# Side-chain swaps in a minibinder against NIF3

Target, NGG1p interacting factor NIF3 from Candidatus Gottesmanbacteria (possibly one domain of it): MKFKFFVYCPDDKKLINQIIKVASAYGAGFYGNYSHVAFITHGEGNWKSEKGAQPHLGKVGQETHAPVAKIEMTCPAEKIKQIVKAIKKIHPWEQVDIEFIQLEE

Starting minibinder, 78 residues: SNLFKDMTRQELVNNIEYLYDLSENEPDFVKKYIGFEDLLELFREHRAALEELYGLTGEERKRFDEMEKEIEEKAKAQ

Here is the predicted structure of the unmutated complex.
Amino acid sequence: MKFKFFVYCPDDKKLINQIIKVASAYGAGFYGNYSHVAFITHGEGNWKSEKGAQPHLGKVGQETHAPVAKIEMTCPAEKIKQIVKAIKKIHPWEQVDIEFIQLEE
Amino acid sequence: SNLFKDMTRQELVNNIEYLYDLSENEPDFVKKYIGFEDLLELFREHRAALEELYGLTGEERKRFDEMEKEIEEKAKAQ
């Protein structure tokens, strides 16, 4: 059973490549003769850090707009927990936003 | 449970090669973000899946034995 996951991170080319590299080690992004398969969307993130946050970017009480990338990959269901743990080691944000959806097959 | 059961033969081979390539060419990345003990376990899991689902050729067995030994040495040195 395969899942599709989405990782939101700062739009930093080195960071994006490191996330893809570590996820690929755990079996993400393999399709036939291709590896490291990912779709990357470059956009803008918007958030407001409330009391108690320790933001990587911006200040508590202020709305922040910053470049954000969304990385889309597929992975084996059995490796979801390891992929999340591995990405969190690299990811700079206090709260790492990783979303999973089950693929039908 | 069948790890990697939805992967094709070629996908398993490519992942095995990638894990070895990481150990050879990206050892600092492995040490920092994966660990050589985890990398060795991943290698063995993919190899076991490849053999269970598709079988190993004699050439693949010889090559993967050498790769596995090299990764194991790095895990012991870590």

The target site combines helical residues (Gln18, Lys21, Val22, Ala25, Tyr26, Glu78, Lys79, Lys89, Ile90), a strand residue (Pro76) and loop residues (Gly27, Phe30, Gly32, Asn33, Ser35, His36). The binder meets it with three helices and two loops. The structures and binding effects described here, however plausible, are computed predictions and have not been measured.

Each mutant is built on and compared with the current lead, initially the starting design. All swaps are in the binder.

## 1. T8V, E11K, N14D

For the T8V, E11K, N14D mutant, predicted binding is far worse. In the lead, helix 1 residues Glu11 and Asn14 lie against target Phe30, and Glu11 also hydrogen-bonds to the backbone of target Gly32. Loop residue Thr8 makes no lasting contact. The mutant cannot be placed reliably, so the changed charges beside the target loop are only a possible cause. The starting design stays.

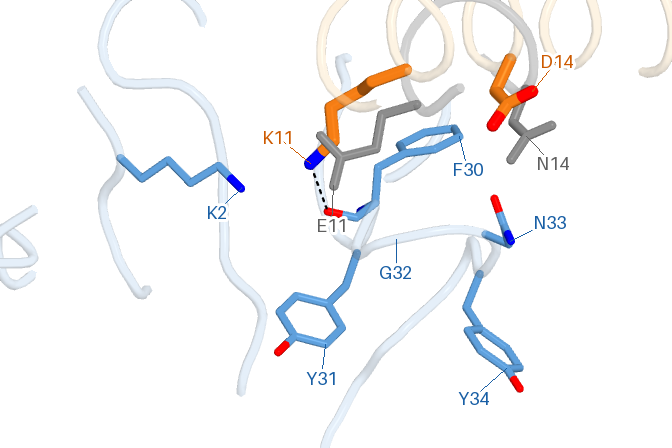
E11K and N14D near target Phe30, Gly32 and Asn33, with old side chains gray, new ones orange and target residues blue. Only one of the repeated predictions is pictured each time, with dashes for its possible hydrogen bonds; the text goes by what most predictions agree on, which may be fewer bonds.

## 2. E11M, N14Y, L22P

Together, E11M, N14Y and L22P yield a much looser predicted binder. The same two loop-facing positions become more hydrophobic, while Leu22, which only grazes target Ala25, becomes proline. Proline lacks a backbone NH and could distort helix 1, but no dependable complex emerges to single it out. All three swaps are dropped.

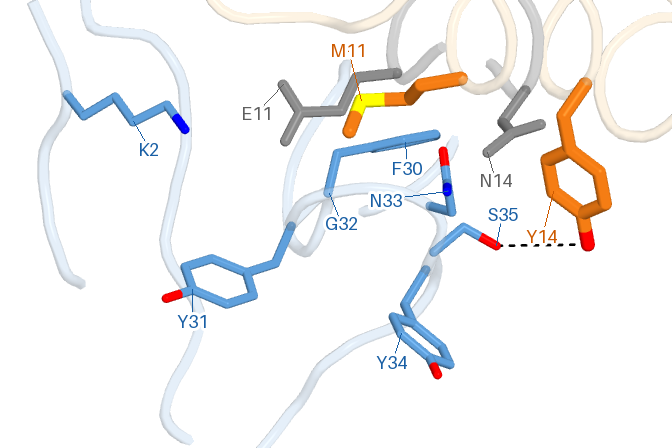
E11M and N14Y beside target Phe30, Tyr31, Gly32 and Asn33.

## 3. F29H

Carrying F29H, the binder is expected to attach far less firmly. Phe29 in helix 2 rests on target Gln18, Lys21 and Val22. Histidine keeps a ring but is smaller and more polar, and the mutant's position becomes uncertain. This patch probably needs a nonpolar partner, and Phe29 is retained.

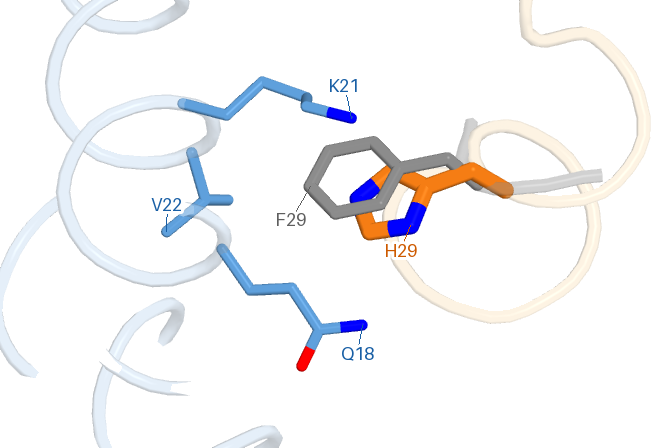
F29H overlaid on the earlier design's pose, with target Gln18, Lys21 and Val22.

## 4. E45M

The predicted outcome for E45M, relative to the current lead, is a large loss. Glu45 in helix 3 forms a salt bridge with target Lys79, which uncharged methionine cannot reproduce. No reliable binding mode is found. The missing charge pair is a likely contributor, and Glu45 stays.

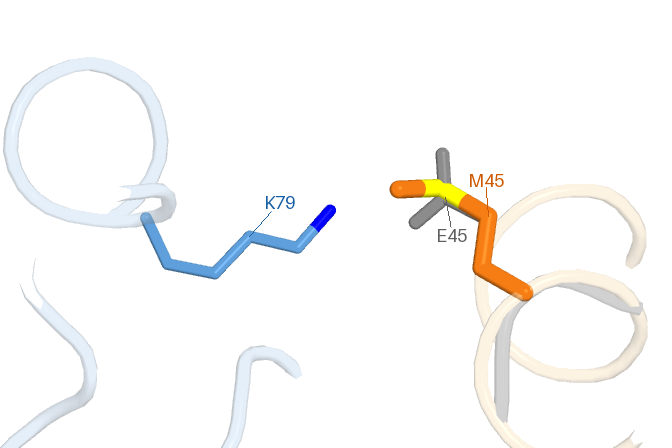
E45M overlaid on the earlier design's pose, with target Lys79.

## 5. N15H

With N15H, the predicted outcome is a gain of affinity. Asn15 in helix 1 lies against target Phe30. Histidine keeps that contact and adds a hydrogen bond to the backbone of target Ala25, so its ring plausibly serves for both packing and polar bonding.

Elsewhere, binder Leu3 reaches target Pro76 and binder Asp38 hydrogen-bonds to target Tyr26. Binder Asp6 loses its bond to the backbone of target Met1, and binder Asn14 leaves Phe30. This mutant becomes the current lead.

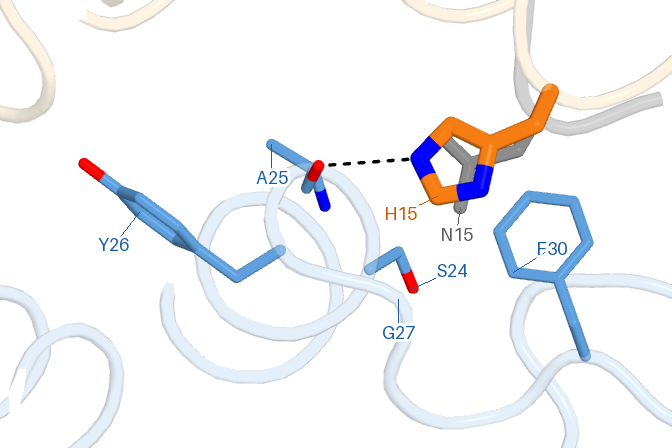
N15H with target Ala25, Gly27 and Phe30.

## 6. E11Q

For the E11Q mutant, predicted binding is about the same. Like glutamate, glutamine sits against target Gly32 and hydrogen-bonds to its backbone, suggesting that the charge is dispensable. Binder His15 gains packing on target Ala25, while binder Tyr18 slips off target Phe30. The lead keeps Glu11.

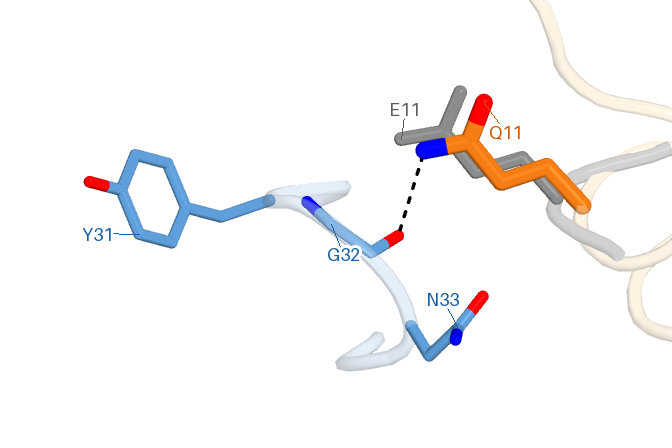
E11Q with target Tyr31, Gly32 and Asn33.

## 7. Q10E, D38N, E45R

Applied together, Q10E, D38N and E45R yield a looser predicted binder. In helix 1, Glu10 settles against target Asn33, which Gln10 only brushes. In helix 3, however, Asn38 loses the hydrogen bond to target Tyr26, and Arg45 abandons the salt bridge with target Lys79, whose positive charge it now shares. Removing these two acids plausibly outweighs the new packing, though their separate costs are unknown. The lead is unchanged.

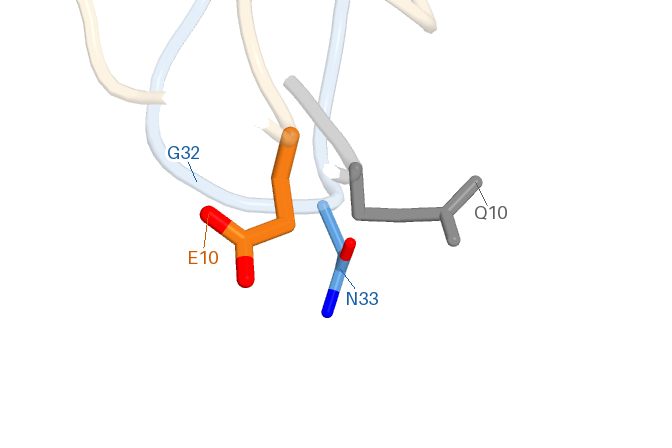
Q10E beside target Gly32 and Asn33.

## 8. H15N, E26D, Y33H

Carrying H15N, E26D and Y33H, the binder is predicted to attach less firmly. Returning to Asn15 removes the bond to the backbone of target Ala25. Loop residue Asp26 preserves the salt bridge with target Lys21. In helix 2, His33 touches only target Ile90, whereas Tyr33 also covers Lys89, and neighboring binder Ile34 loses target Val22. Undoing the favorable N15H probably contributes, and the thinner helix 2 packing may add to it. None of these swaps is carried forward here.

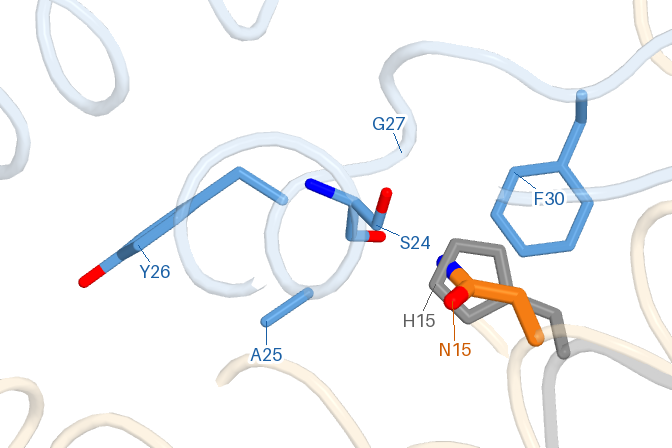
H15N with target Ala25, Gly27 and Phe30.

## 9. H15Y, Y33V, I34F

The predicted outcome for H15Y, Y33V and I34F is a large loss against the current lead. Tyrosine is too long to copy the His15 bond to target Ala25 readily. Valine offers less surface than Tyr33 to target Lys89 and Ile90, and phenylalanine may crowd target Val22, where Ile34 fits. These remain conjectures because the complex is not confidently modelled. The lead stands.

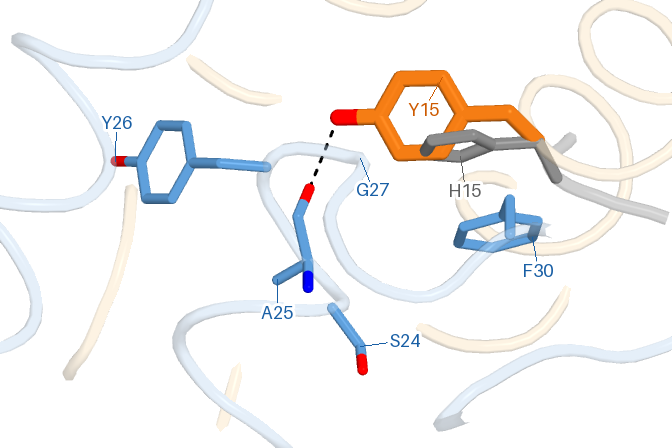
H15Y near target Ala25, Gly27 and Phe30.

## 10. E11Q, E26F, L42F

With E11Q, E26F and L42F, the predicted outcome is a large loss of affinity. Gln11 behaves as it does in mutant 6, where it is neutral, which points to the other two swaps. Phe26 gives up the salt bridge and scarcely reaches target Lys21. Phe42 in helix 3 extends the contact of Leu42 from target Tyr26 to Lys79 and Gln82. The lost charge pair is a plausible cause, but the larger ring at 42 could also fit poorly. The mutant is set aside.

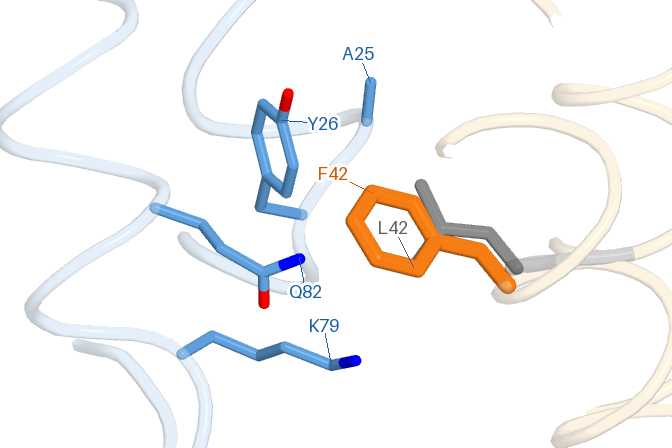
L42F with target Tyr26, Lys79 and Gln82.

## 11. E11V, L22V, Y33W

For the E11V, L22V, Y33W mutant, predicted binding is worse. Val11 trades the hydrogen bond to target Gly32 for packing on Phe30 and Asn33. The shorter Val22 of the binder no longer reaches target Lys21, as Leu22 does in this lead. Trp33 keeps target Lys89 and Ile90, but binder Ile34 loses target Val22. Several small losses may add up, and the lead is retained.

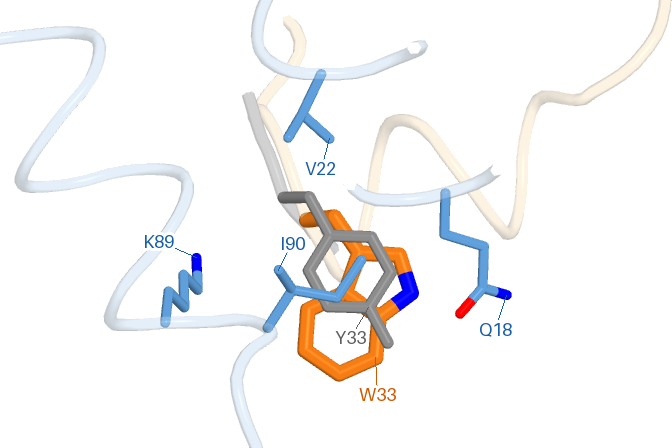
Y33W with target Val22, Lys89 and Ile90.

## 12. E24K, Y33K, F36Y

In combination, E24K, Y33K and F36Y yield a much looser predicted binder. Glu24 in helix 1 and Phe36 in helix 3 have no persistent target contact. Lys33 replaces an aromatic ring with a positive charge near target Lys89 and Ile90, which could bring repulsion and poorer packing. With no trustworthy placement, effects on the binder's own fold cannot be excluded. The swaps are discarded.

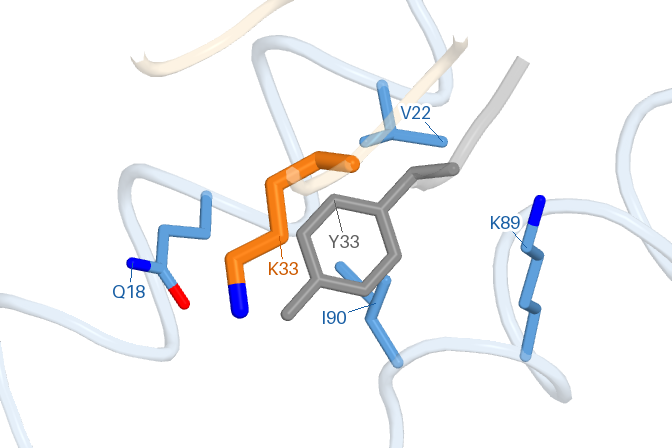
Y33K near target Val22, Lys89 and Ile90.

## 13. L19R, F29R, I34L

Carrying L19R, F29R and I34L, the binder is expected to attach far less firmly. In the lead, Leu19 of helix 1 covers target Ala25, Phe29 spans target Gln18, Lys21, Val22 and Ile90, and Ile34 touches Val22. Arginines are probably ill suited to this largely nonpolar surface flanked by lysines. The arrangement of the complex is uncertain, and the milder I34L cannot be judged separately. The lead is kept.

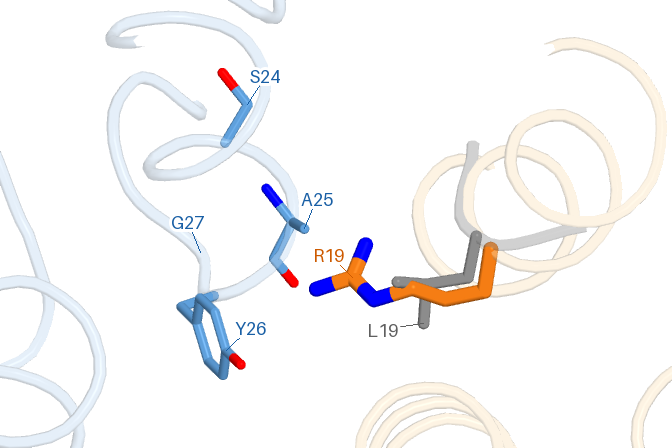
L19R overlaid on the earlier design's pose, with target Ser24, Ala25, Tyr26 and Gly27.

## 14. E11M, Y33F, D38Y

Relative to the current lead, the predicted outcome for E11M, Y33F and D38Y is a large loss. Met11 removes the polar group that bonds to target Gly32, Phe33 drops a hydroxyl near target Lys89 and Ile90, and Tyr38 puts a bulky ring where aspartate bonds to target Tyr26. No convincing complex forms in the prediction, so the cause is unresolved. None is adopted.

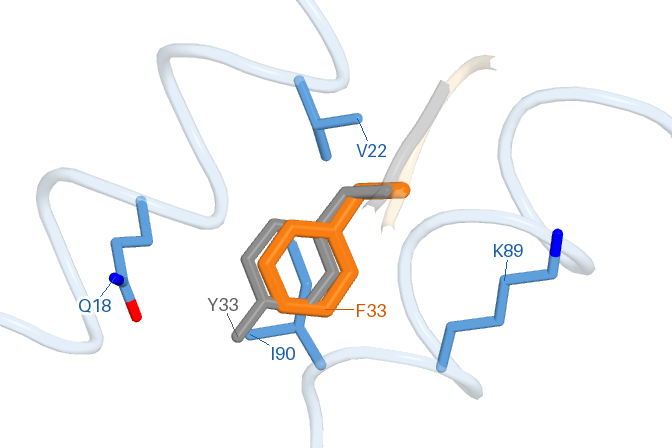
Y33F near target Val22, Lys89 and Ile90.

## 15. L3Y, Y18N, E51A

With L3Y, Y18N and E51A, the predicted outcome is a large gain of affinity. Tyr3, in the N-terminal loop, keeps the contacts of Leu3 with target Pro76 and Glu78, adds Lys79, and hydrogen-bonds to Glu78 through its own backbone. Position 51 in helix 3 stays away from the target.

Asn18 in helix 1 retains only target Phe30, surrendering the packing of Tyr18 on target Ser24, Ala25 and His36 and its hydrogen bonds to His36 and the Lys21 backbone. Binder Glu11 and His15 also lose their bonds to the target backbone, while binder Glu26 gains packing on Lys21.

Contacts alone do not explain so large a gain. A better-seated N-terminus or relief of crowding at 18 could contribute, but neither swap is tested alone. This mutant becomes the current lead.

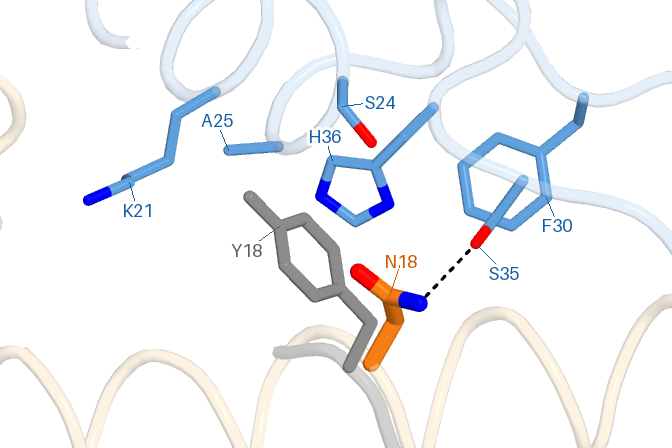
Y18N with target Lys21, Ser24, Ala25, Phe30 and His36.

## 16. E26D, D28E, D38E

For the E26D, D28E, D38E mutant, predicted binding is better. All three swaps keep their charge and alter only reach. Asp26 maintains both packing and the salt bridge with target Lys21, and position 28 in helix 2 still has no steady partner. Glu38 keeps the hydrogen bond to target Tyr26 and now packs against it too. Its extra methylene is a plausible, though unisolated, source of the gain. All three swaps enter the current lead.

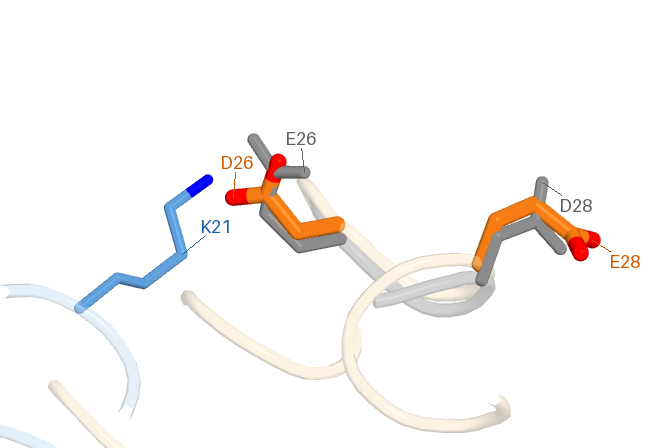
E26D and D28E with target Lys21.

## 17. E45V

Applied to this lead, E45V yields a looser predicted binder. Valine is short and uncharged, and the salt bridge with target Lys79 disappears. A new hydrogen bond from binder Asn18 to target Ser24 apparently does not compensate. Together with the methionine and arginine mutants, this suggests that position 45 needs an acid. Glu45 stays.

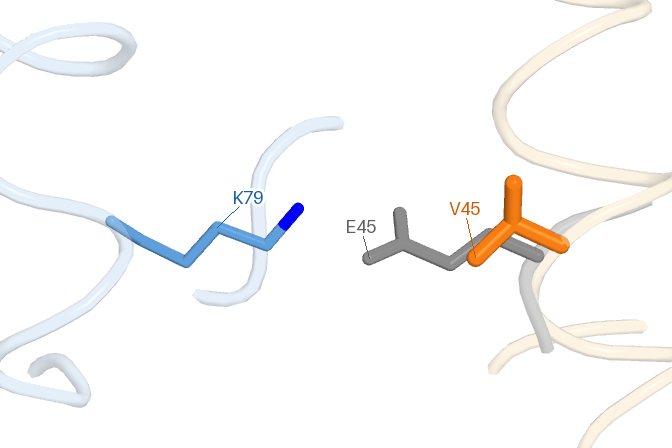
E45V with target Lys79.

## 18. N14S, H15V, K32W

Carrying N14S, H15V and K32W, the binder is predicted to attach far less firmly. In this lead, Asn14 hydrogen-bonds to target Asn33, His15 rests on target Phe30, and Lys32 in helix 2 only skims target Lys89. Serine and valine may be too short to hold the target loop, and both favor helices only weakly. The mutant has no well-defined placement, so the role of tryptophan is unknown. The lead is unchanged.

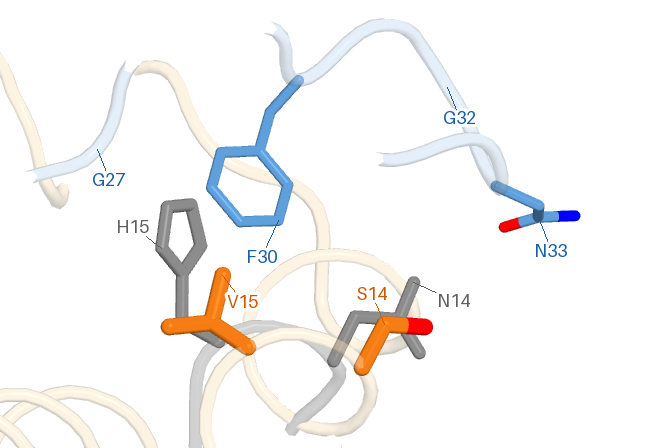
H15V and N14S near target Gly27, Phe30, Gly32 and Asn33.

## 19. E11N, N14V, E38Y

The predicted outcome for E11N, N14V and E38Y, against the current lead, is a large loss. Asn11 shortens the side chain touching target Gly32, Val14 cannot form the side-chain hydrogen bond to target Asn33, and Tyr38 replaces the acid that engages target Tyr26. The complex is again uncertain. Tyr38 also appears in mutant 14, which makes it suspect without isolating it. These swaps are dropped.

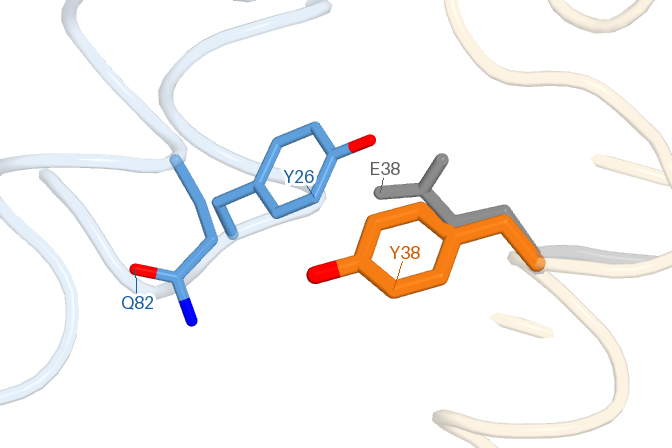
E38Y overlaid on the earlier design's pose, with target Tyr26 and Gln82.

## The final design and what the target favors

The best design is mutant 16, which carries L3Y, N15H, Y18N, E26D, D28E, D38E and E51A. Its interface is confidently modelled, and it is predicted to bind far better than the starting design.

Final sequence: SNYFKDMTRQELVNHIENLYDLSENDPEFVKKYIGFEELLELFREHRAALAELYGLTGEERKRFDEMEKEIEEKAKAQ

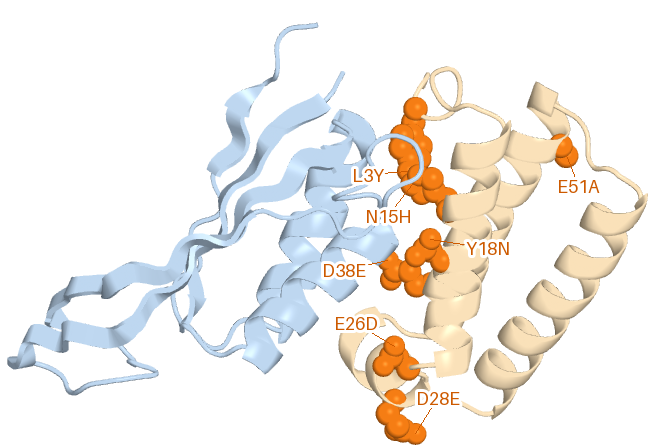
The whole final complex, with the target pale blue, the binder pale orange and side chains that differ from the start as orange spheres.

The predictions favor a nonpolar center, with binder Phe29 over target Gln18, Lys21, Val22 and Ile90, supported by Leu19 on Ala25, Leu22 on Lys21, Tyr33 on Ile90, Ile34 on Val22 and Leu42 on Tyr26. Around it they favor acids: Glu45 for target Lys79, aspartate or glutamate at 26 for target Lys21, and Glu38 for target Tyr26. Single swaps give the firmest support to Phe29 and Glu45, and to histidine over asparagine at 15.

Along the target loop, the favored binder residues are polar and of moderate size, with His15 and Asn18 on Phe30, Asn14 bonding to Asn33, and glutamate or glutamine at 11 beside Gly32. Binder Tyr3 covers target Pro76, Glu78 and Lys79, although its benefit, like that of Asn18, is seen only in combination.

The predictions argue against polar or positive side chains at 29 and against removing the acid at 45. Less directly, they disfavor losing the acids at 26 and 38, replacing Tyr33, and putting arginine at 19 or proline in helix 1. A longer set of contacts is not enough reason to keep a side chain, since the largest predicted gain comes in a mutant that gives up most of those made by Tyr18.